# Fitting a minibinder to a Peptostreptococcus thioredoxin

How do you cover a greasy patch surrounded by charges? This site on Peptostreptococcus thioredoxin sets leucine, valine and tyrosine side chains beside acidic loops and an arginine, so a binder has to bury the first group while accommodating the rest.

Target sequence: MKLLVWNKENSIEDVIKKDKIVILEFGSEVCGACKSINYKLSNWIEEREGIVGYYIAVEDNMELAAELGIFSSPVVMVYVEEALTIREAGYFGLEQILKDILRYKNLLEDK

Starting binder: EDPVAKFRRILRKIRRDPEVESEEDREKLIRFAIRILRYKGDPGEFERETRRRAREEGDEEALRYVERVFRQ

This is the structural model for those sequences.
Amino acid sequence: MKLLVWNKENSIEDVIKKDKIVILEFGSEVCGACKSINYKLSNWIEEREGIVGYYIAVEDNMELAAELGIFSSPVVMVYVEEALTIREAGYFGLEQILKDILRYKNLLEDK
Amino acid sequence: EDPVAKFRRILRKIRRDPEVESEEDREKLIRFAIRILRYKGDPGEFERETRRRAREEGDEEALRYVERVFRQ
């Protein structure tokens, strides 16, 4: 399962209900790091259950980006059971975000 | 399982987690759990009932975390 592409029929309210964990990557065509993040995130999600991801092109979704205070790319937002839990922008390590997601997922499991 | 019981179970998981690197890291995980669980019902009742059950069990550590995190 790979990152879905955000379109005009999507809304945060609806999308955060798609699975237990929802990851949003905001990026742009001119952002080299965004391509790398997209690829790594898509591959990481594919191996896992209960996680869905969306790619949001800022240049095509400027009103949404403005509402969320997104003024640059990349930005990663993670919702867990509909709650915004991680938000990182600009300089961040994707590996740490992915580690935190697994820690949160594990805490919610009944094992 | 009711949200308070689930929160208490998650607290026990966090305490036993060998990958927790610092008290700040531990509080990050606790804030996550509170964020997820307090709004499954009445947020005020979630906090009050969590504190009540921690007191019943004599869990001073849980009481300190609830006090610190709920105030933020």

The structures and binding effects here are computational predictions, with no laboratory measurements behind them.

The helical binder has 72 residues, and every residue numbered 80 or above belongs to the target. Each variant makes two replacements in the running best, initially the starting binder.

## p.Arg15Pro and p.Arg71Ser

After p.Arg15Pro and p.Arg71Ser, predicted binding deteriorates sharply. Neither arginine, in a loop and helix 4 respectively, holds a steady target contact, and the new proline only grazes Arg103. Glu21 replaces Asp25 as the salt-bridge partner of Arg103, and Ile14 leaves Leu107. These shifts hardly explain so large a drop.

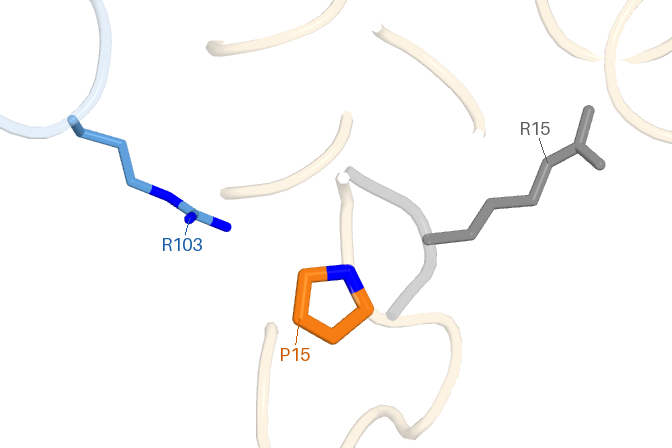
p.Arg15Pro near the target's Arg103, with the old side chain gray, the new one orange and the target blue. Dashes in these pictures mark polar contacts in a single prediction; the text counts only contacts that most of the models share.

## p.Arg15Pro and p.Glu61Ala

Once p.Arg15Pro and p.Glu61Ala are made, the modelled interaction is strengthened, and this becomes the running best. Position 61, in helix 4, makes no steady contact. Glu21 again takes over Arg103, but Ile14 stays on Leu107, Lys6 pairs with Glu81, and Arg9 hydrogen-bonds to the Leu108 backbone. Like-charge encounters (Glu1 with Asp110, Lys28 with Arg103) disappear. Better charge matching may help, though neither replacement can be credited alone.

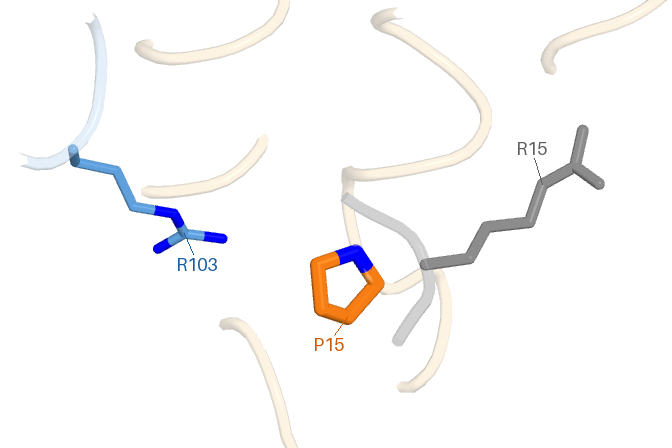
p.Arg15Pro beside the target's Arg103.

## p.Arg9Tyr and p.Arg35Val

The p.Arg9Tyr, p.Arg35Val mutant has greatly diminished predicted binding and cannot be placed reliably on the target. In the running best, Arg9 of helix 1 bonds to the Leu108 and Glu109 backbone and pairs with Asp110, a charge interaction tyrosine cannot supply. Arg35, in helix 2, only skims Ala83 to Thr85.

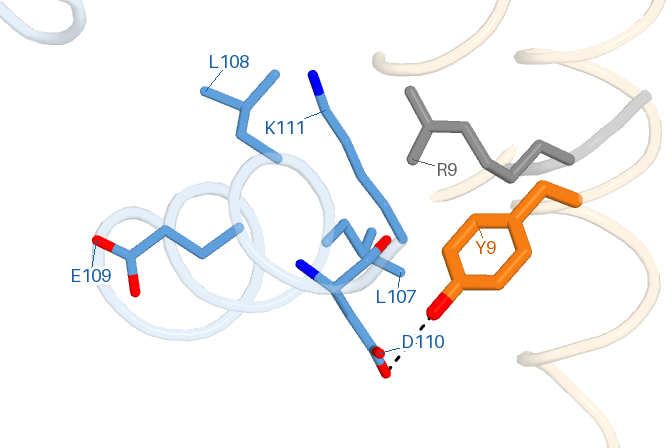
p.Arg9Tyr with target residues Leu107 through Lys111.

## p.Lys28Val and p.Leu29Val

What p.Lys28Val with p.Leu29Val does to computed binding is reduce it severely. In helix 2, Val28 trades the lysine's salt bridge to Asp100 for packing on Tyr104. Val29 keeps Leu107 but loses the leucine's contact with Arg103 and Tyr104, and the Glu21 salt bridge goes too. Valine may be too short here, and it also suits helices poorly.

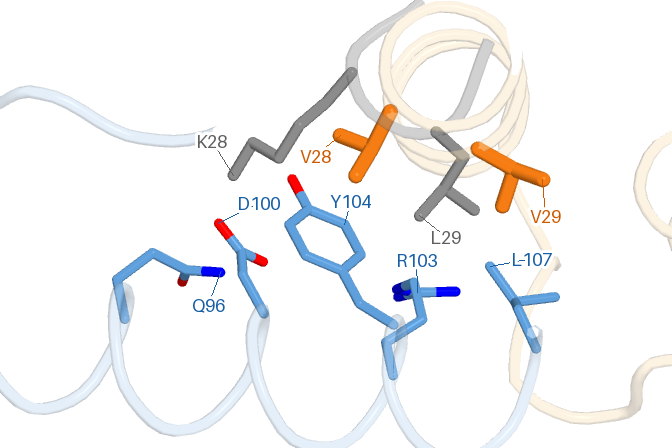
p.Lys28Val and p.Leu29Val facing the target's Asp100, Arg103, Tyr104 and Leu107.

## p.Phe32Asp and p.Arg38Val

With p.Phe32Asp and p.Arg38Val, the modelled complex seems far more loosely bound, and its arrangement is uncertain. Phe32, in helix 2, normally nestles among Val80, Thr85, Tyr104, Leu107 and Leu108, where burying a charge should be costly. Valine also cannot reproduce the salt bridge from loop residue Arg38 to Glu82.

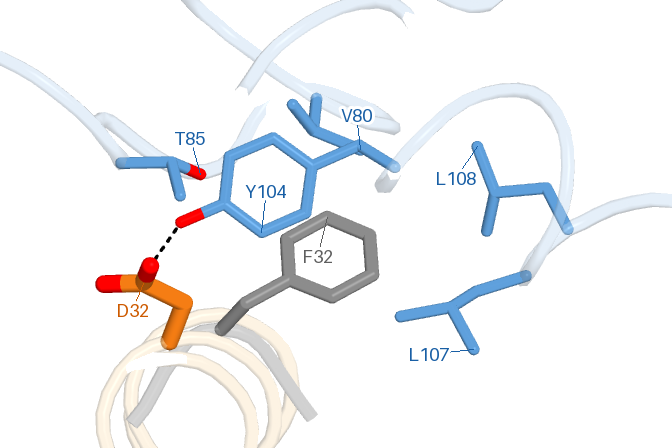
p.Phe32Asp amid the target's Val80, Thr85, Tyr104, Leu107 and Leu108.

## p.Ile10Thr and p.Phe32Tyr

Versus the running best, p.Ile10Thr with p.Phe32Tyr is predicted to bind much worse, with no dependable binding mode. Ile10, in helix 1, ordinarily rests on Leu107, as does Phe32. Each replacement brings a hydroxyl to this greasy surface, possibly without a partner to make up for lost water.

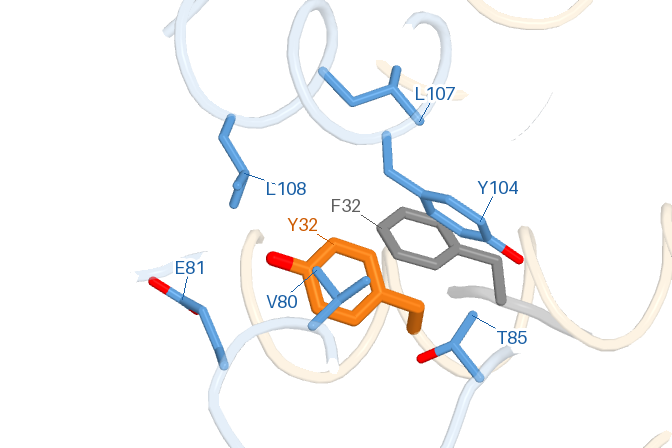
p.Phe32Tyr with the target's Val80, Glu81, Tyr104, Leu107 and Leu108.

## p.Ile10Val and p.Lys28Tyr

Following p.Ile10Val and p.Lys28Tyr, expected binding deteriorates steeply, and the binder's position becomes unclear. Valine offers Leu107 less surface than isoleucine, while tyrosine lacks the charge that ties Lys28 to Asp100. Either could be responsible.

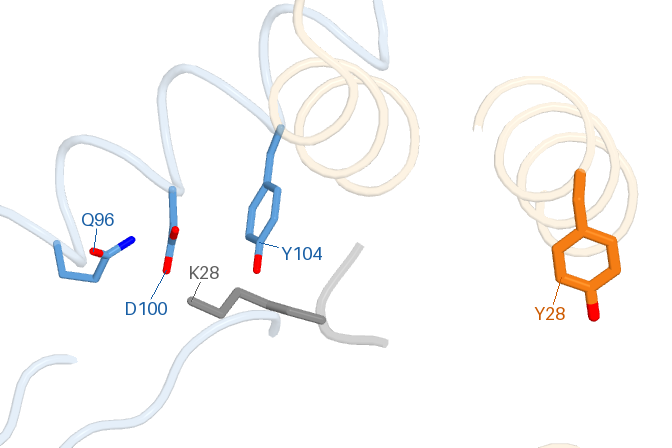
p.Lys28Tyr overlaid on the earlier pose, near the target's Gln96, Asp100 and Tyr104.

## p.Glu45Arg and p.Arg71Ser

Once p.Glu45Arg and p.Arg71Ser are in place, the predicted interaction is strengthened, giving a new running best. Neither site, in helices 3 and 4, steadily touches the target before or after, so contacts do not explain the gain. The same serine appeared in the first variant, a reminder that a replacement has to be judged in context.

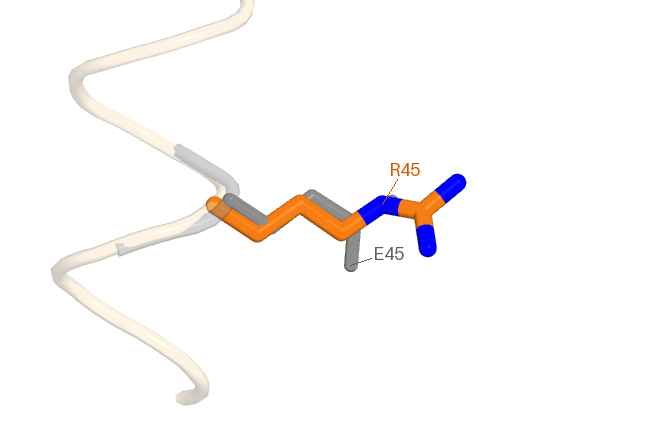
p.Glu45Arg, with no target residue near enough to draw.

## p.Lys28Ile and p.Phe32Asn

In the p.Lys28Ile, p.Phe32Asn mutant, computed binding is heavily diminished and no trustworthy complex emerges. The pair probably gets the chemistry backwards, offering a hydrocarbon to Asp100 and a small polar amide to the hollow that Phe32 fills.

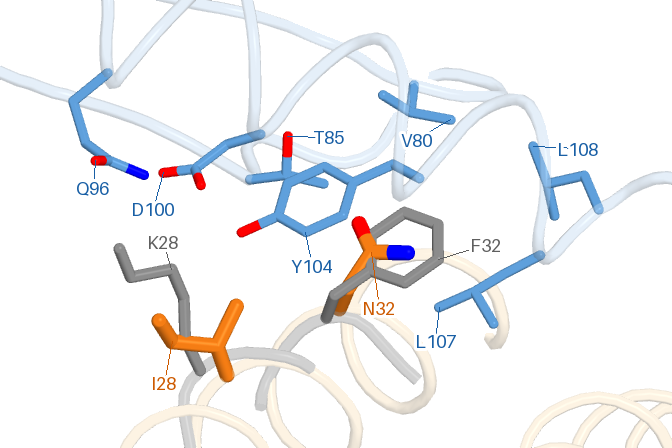
p.Lys28Ile and p.Phe32Asn overlaid on the earlier pose, near the target's Val80, Asp100, Tyr104 and Leu107.

## p.Lys13Ala and p.Ala54Leu

The predicted effect of p.Lys13Ala with p.Ala54Leu is to reduce binding. Lys13, in helix 1, lies against Leu107 and hydrogen-bonds to the Asn106 and Glu109 backbone. Alanine merely brushes the target, and Ile10 loses Leu107 as well. Position 54, in helix 3, makes no steady contact, so the shortened side chain at 13 is the likelier cause.

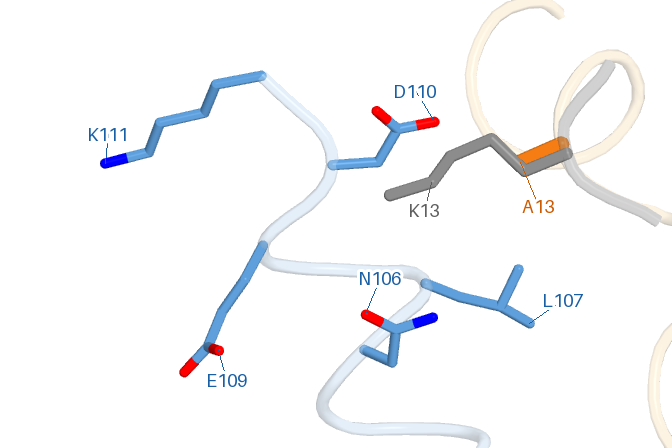
p.Lys13Ala beside the target's Asn106, Leu107, Glu109 and Asp110.

## p.Lys28Leu and p.Arg38His

With p.Lys28Leu and p.Arg38His, the computed complex looks much looser. Leu28 gives up Asp100 and only grazes Tyr104. His38 keeps the arginine's hydrogen bond to the Glu81 backbone and its packing on Glu82, but loses Ala83 and the Glu82 salt bridge. New packing of Ile36 on Glu81 apparently cannot offset the missing charge pairs.

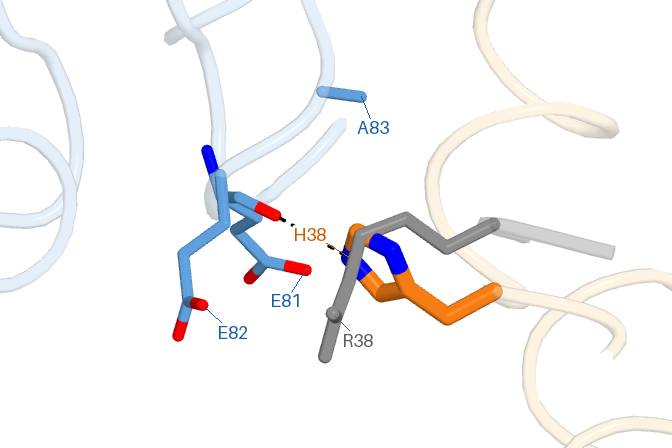
p.Arg38His against the target's Glu81, Glu82 and Ala83.

## p.Lys13Glu and p.Phe32Ile

Compared with the running best, p.Lys13Glu plus p.Phe32Ile is expected to bind far worse, and its placement is unreliable. Glutamate cannot donate the lysine's hydrogen bonds and may be repelled by Glu109 and Asp110. Isoleucine stays greasy but may not span the hollow as a flat ring does.

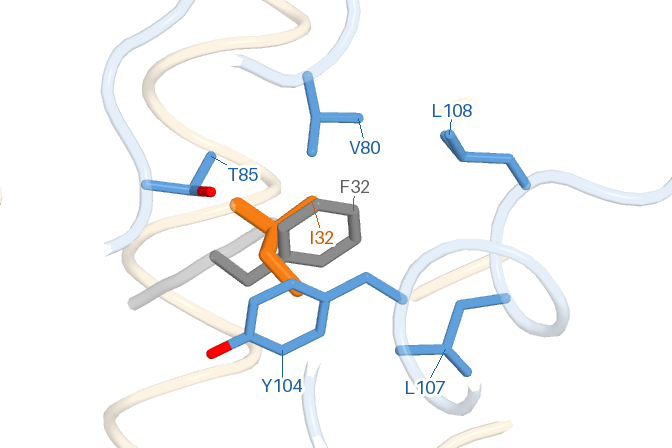
p.Phe32Ile overlaid on the earlier pose, among the target's Val80, Thr85, Tyr104, Leu107 and Leu108.

## p.Lys6Tyr and p.Arg35Asn

After p.Lys6Tyr and p.Arg35Asn, modelled binding deteriorates badly, leaving no convincing orientation. Tyrosine removes the charge with which Lys6, in helix 1, engages Glu81. Arg35 makes only glancing contact, though asparagine, a poor helix former, might unsettle helix 2.

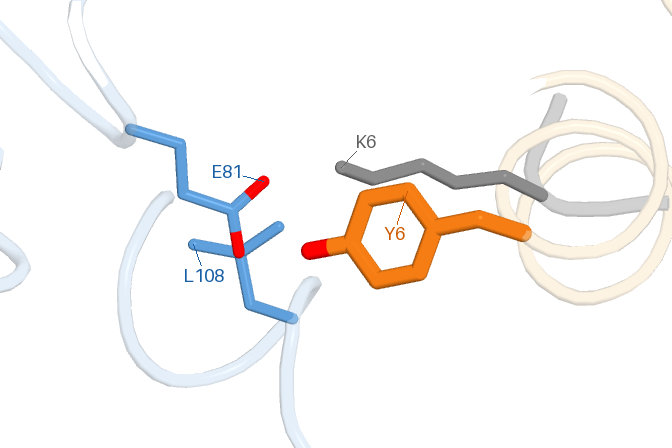
p.Lys6Tyr overlaid on the earlier pose, near the target's Glu81 and Leu108.

## p.Lys13Leu and p.Leu29Glu

Once p.Lys13Leu and p.Leu29Glu are made, the predicted interaction is roughly preserved, and the running best stays. Leu13 drops the lysine's hydrogen bonds but packs on Leu107 and Asp110 and makes a backbone hydrogen bond with Arg103. Glu29 loses Tyr104, keeps Leu107 and adds a salt bridge to Arg103. Elsewhere, Arg35 bonds to the Leu84 backbone, while Ile14 and Lys28 lose packing. Gains and losses seem to cancel.

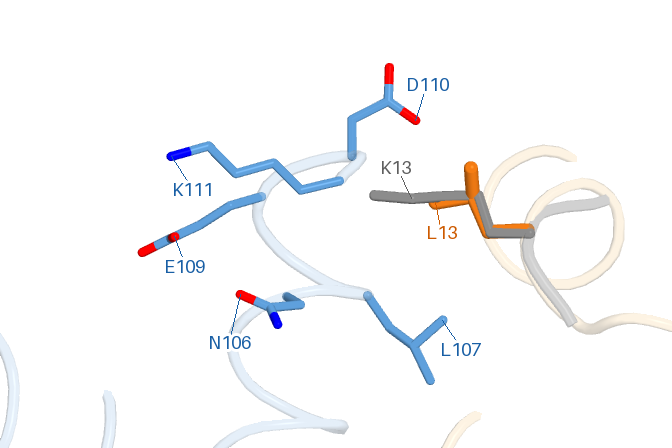
p.Lys13Leu beside the target's Asn106, Leu107, Glu109 and Asp110.

## p.Ile10Leu and p.Phe32Tyr

The p.Ile10Leu, p.Phe32Tyr mutant shows strongly diminished binding in the prediction. Both new side chains keep their predecessors' packing partners. Arg35 gains a hydrogen bond to the Thr85 backbone, while Arg9 loses its bond to Leu108, and Lys28 and Arg38 lose some packing. Contacts explain the large drop poorly, but a buried hydroxyl is again a suspect.

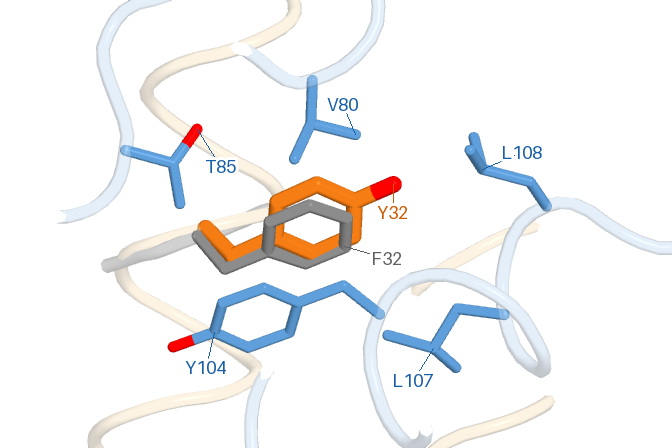
p.Phe32Tyr among the target's Val80, Thr85, Tyr104, Leu107 and Leu108.

## p.Lys13Tyr and p.Phe32Tyr

What p.Lys13Tyr with p.Phe32Tyr does to expected binding is cut it drastically, with no clear docking position. A stiff ring may not follow the lysine's path over Leu107 to the target's backbone. Tyr32 has now fared badly with three different partners, which implicates it without isolating it.

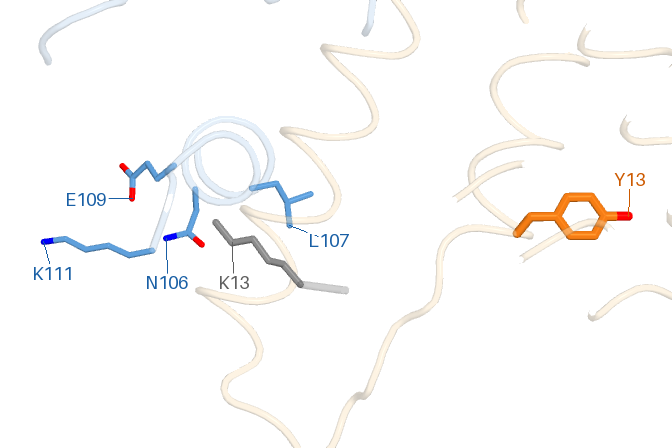
p.Lys13Tyr overlaid on the earlier pose, near the target's Asn106, Leu107, Glu109 and Lys111.

## p.Lys13Arg and p.Arg38Leu

With p.Lys13Arg and p.Arg38Leu, the predicted complex seems far less tightly bound, and its geometry is doubtful. Arginine retains the charge at 13, albeit with a bulkier tip. Leucine cannot form the Arg38 salt bridge to Glu82, plausibly the greater loss.

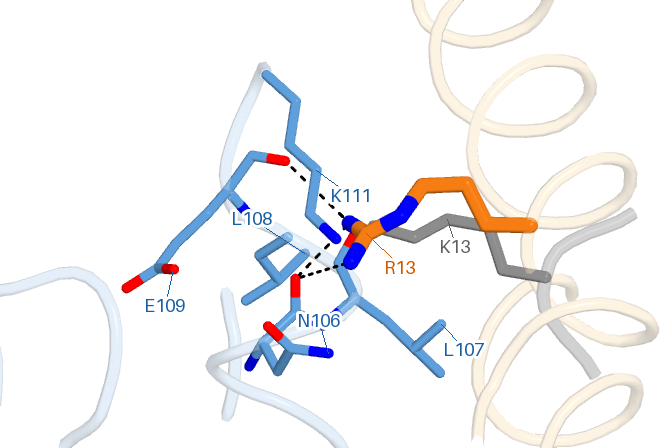
p.Lys13Arg with the target's Asn106, Leu107, Leu108, Glu109 and Lys111.

## p.Arg35Tyr and p.Arg38Lys

Against the running best, p.Arg35Tyr with p.Arg38Lys is computed to bind much worse, without a credible fit. Lysine keeps the charge but may lack the reach to engage both Glu81 and Glu82. Tyrosine could also crowd the Ala83 to Thr85 strand that Arg35 only skims.

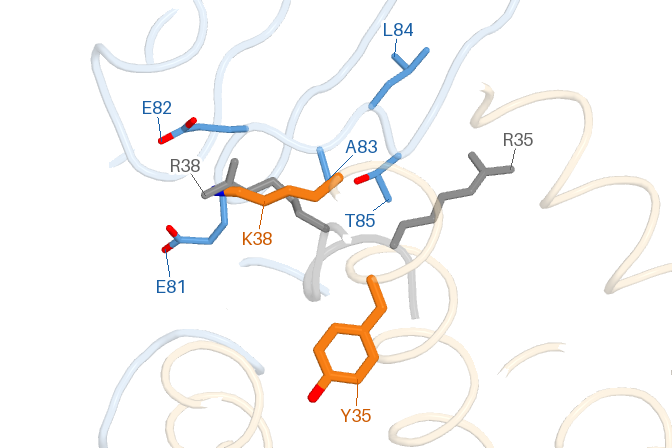
p.Arg35Tyr and p.Arg38Lys beside target residues Glu81 through Thr85.

## What this target wants

The best design carries p.Arg15Pro, p.Glu45Arg, p.Glu61Ala and p.Arg71Ser. It is predicted to bind far better than the starting binder, with a confidently modelled interface.

Final binder: EDPVAKFRRILRKIPRDPEVESEEDREKLIRFAIRILRYKGDPGRFERETRRRAREEGDEAALRYVERVFSQ

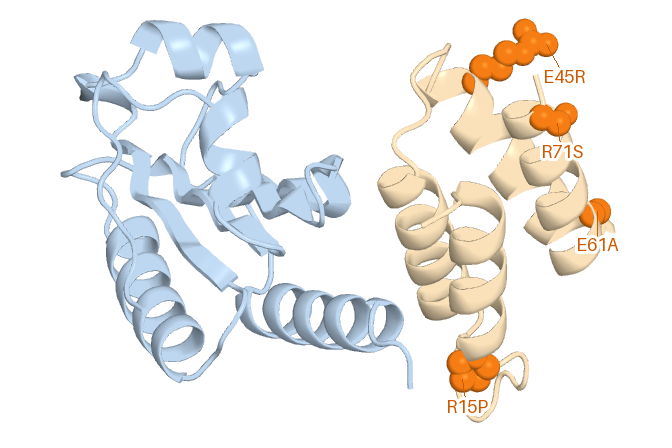
The final complex, with the target pale blue, the binder pale orange and the changed side chains as orange spheres.

The predictions favor a greasy center: Phe32 in the hollow between Val80 and Tyr104, Ile10 and Ile14 on Leu107, Leu29 across Tyr104 and Leu107, and Ile36 on Val80. Around it they favor matched charges, with Lys6 facing Glu81, Arg38 facing Glu82, Lys28 facing Asp100 and Glu21 facing Arg103. Arg9 and Lys13 supply long hydrogen-bond donors to the backbone around Glu109, although leucine at 13 with glutamate at 29 is a comparable alternative.

The predictions disfavor swapping Phe32, even for tyrosine, altering Ile10 or Arg38, shrinking 13 or 29, and removing the charge at 6, 9 or 28. Because replacements came in pairs, these cautions are inferences. The predicted gains came from leaving the main contact residues intact and changing positions at the edge of the interface or away from it.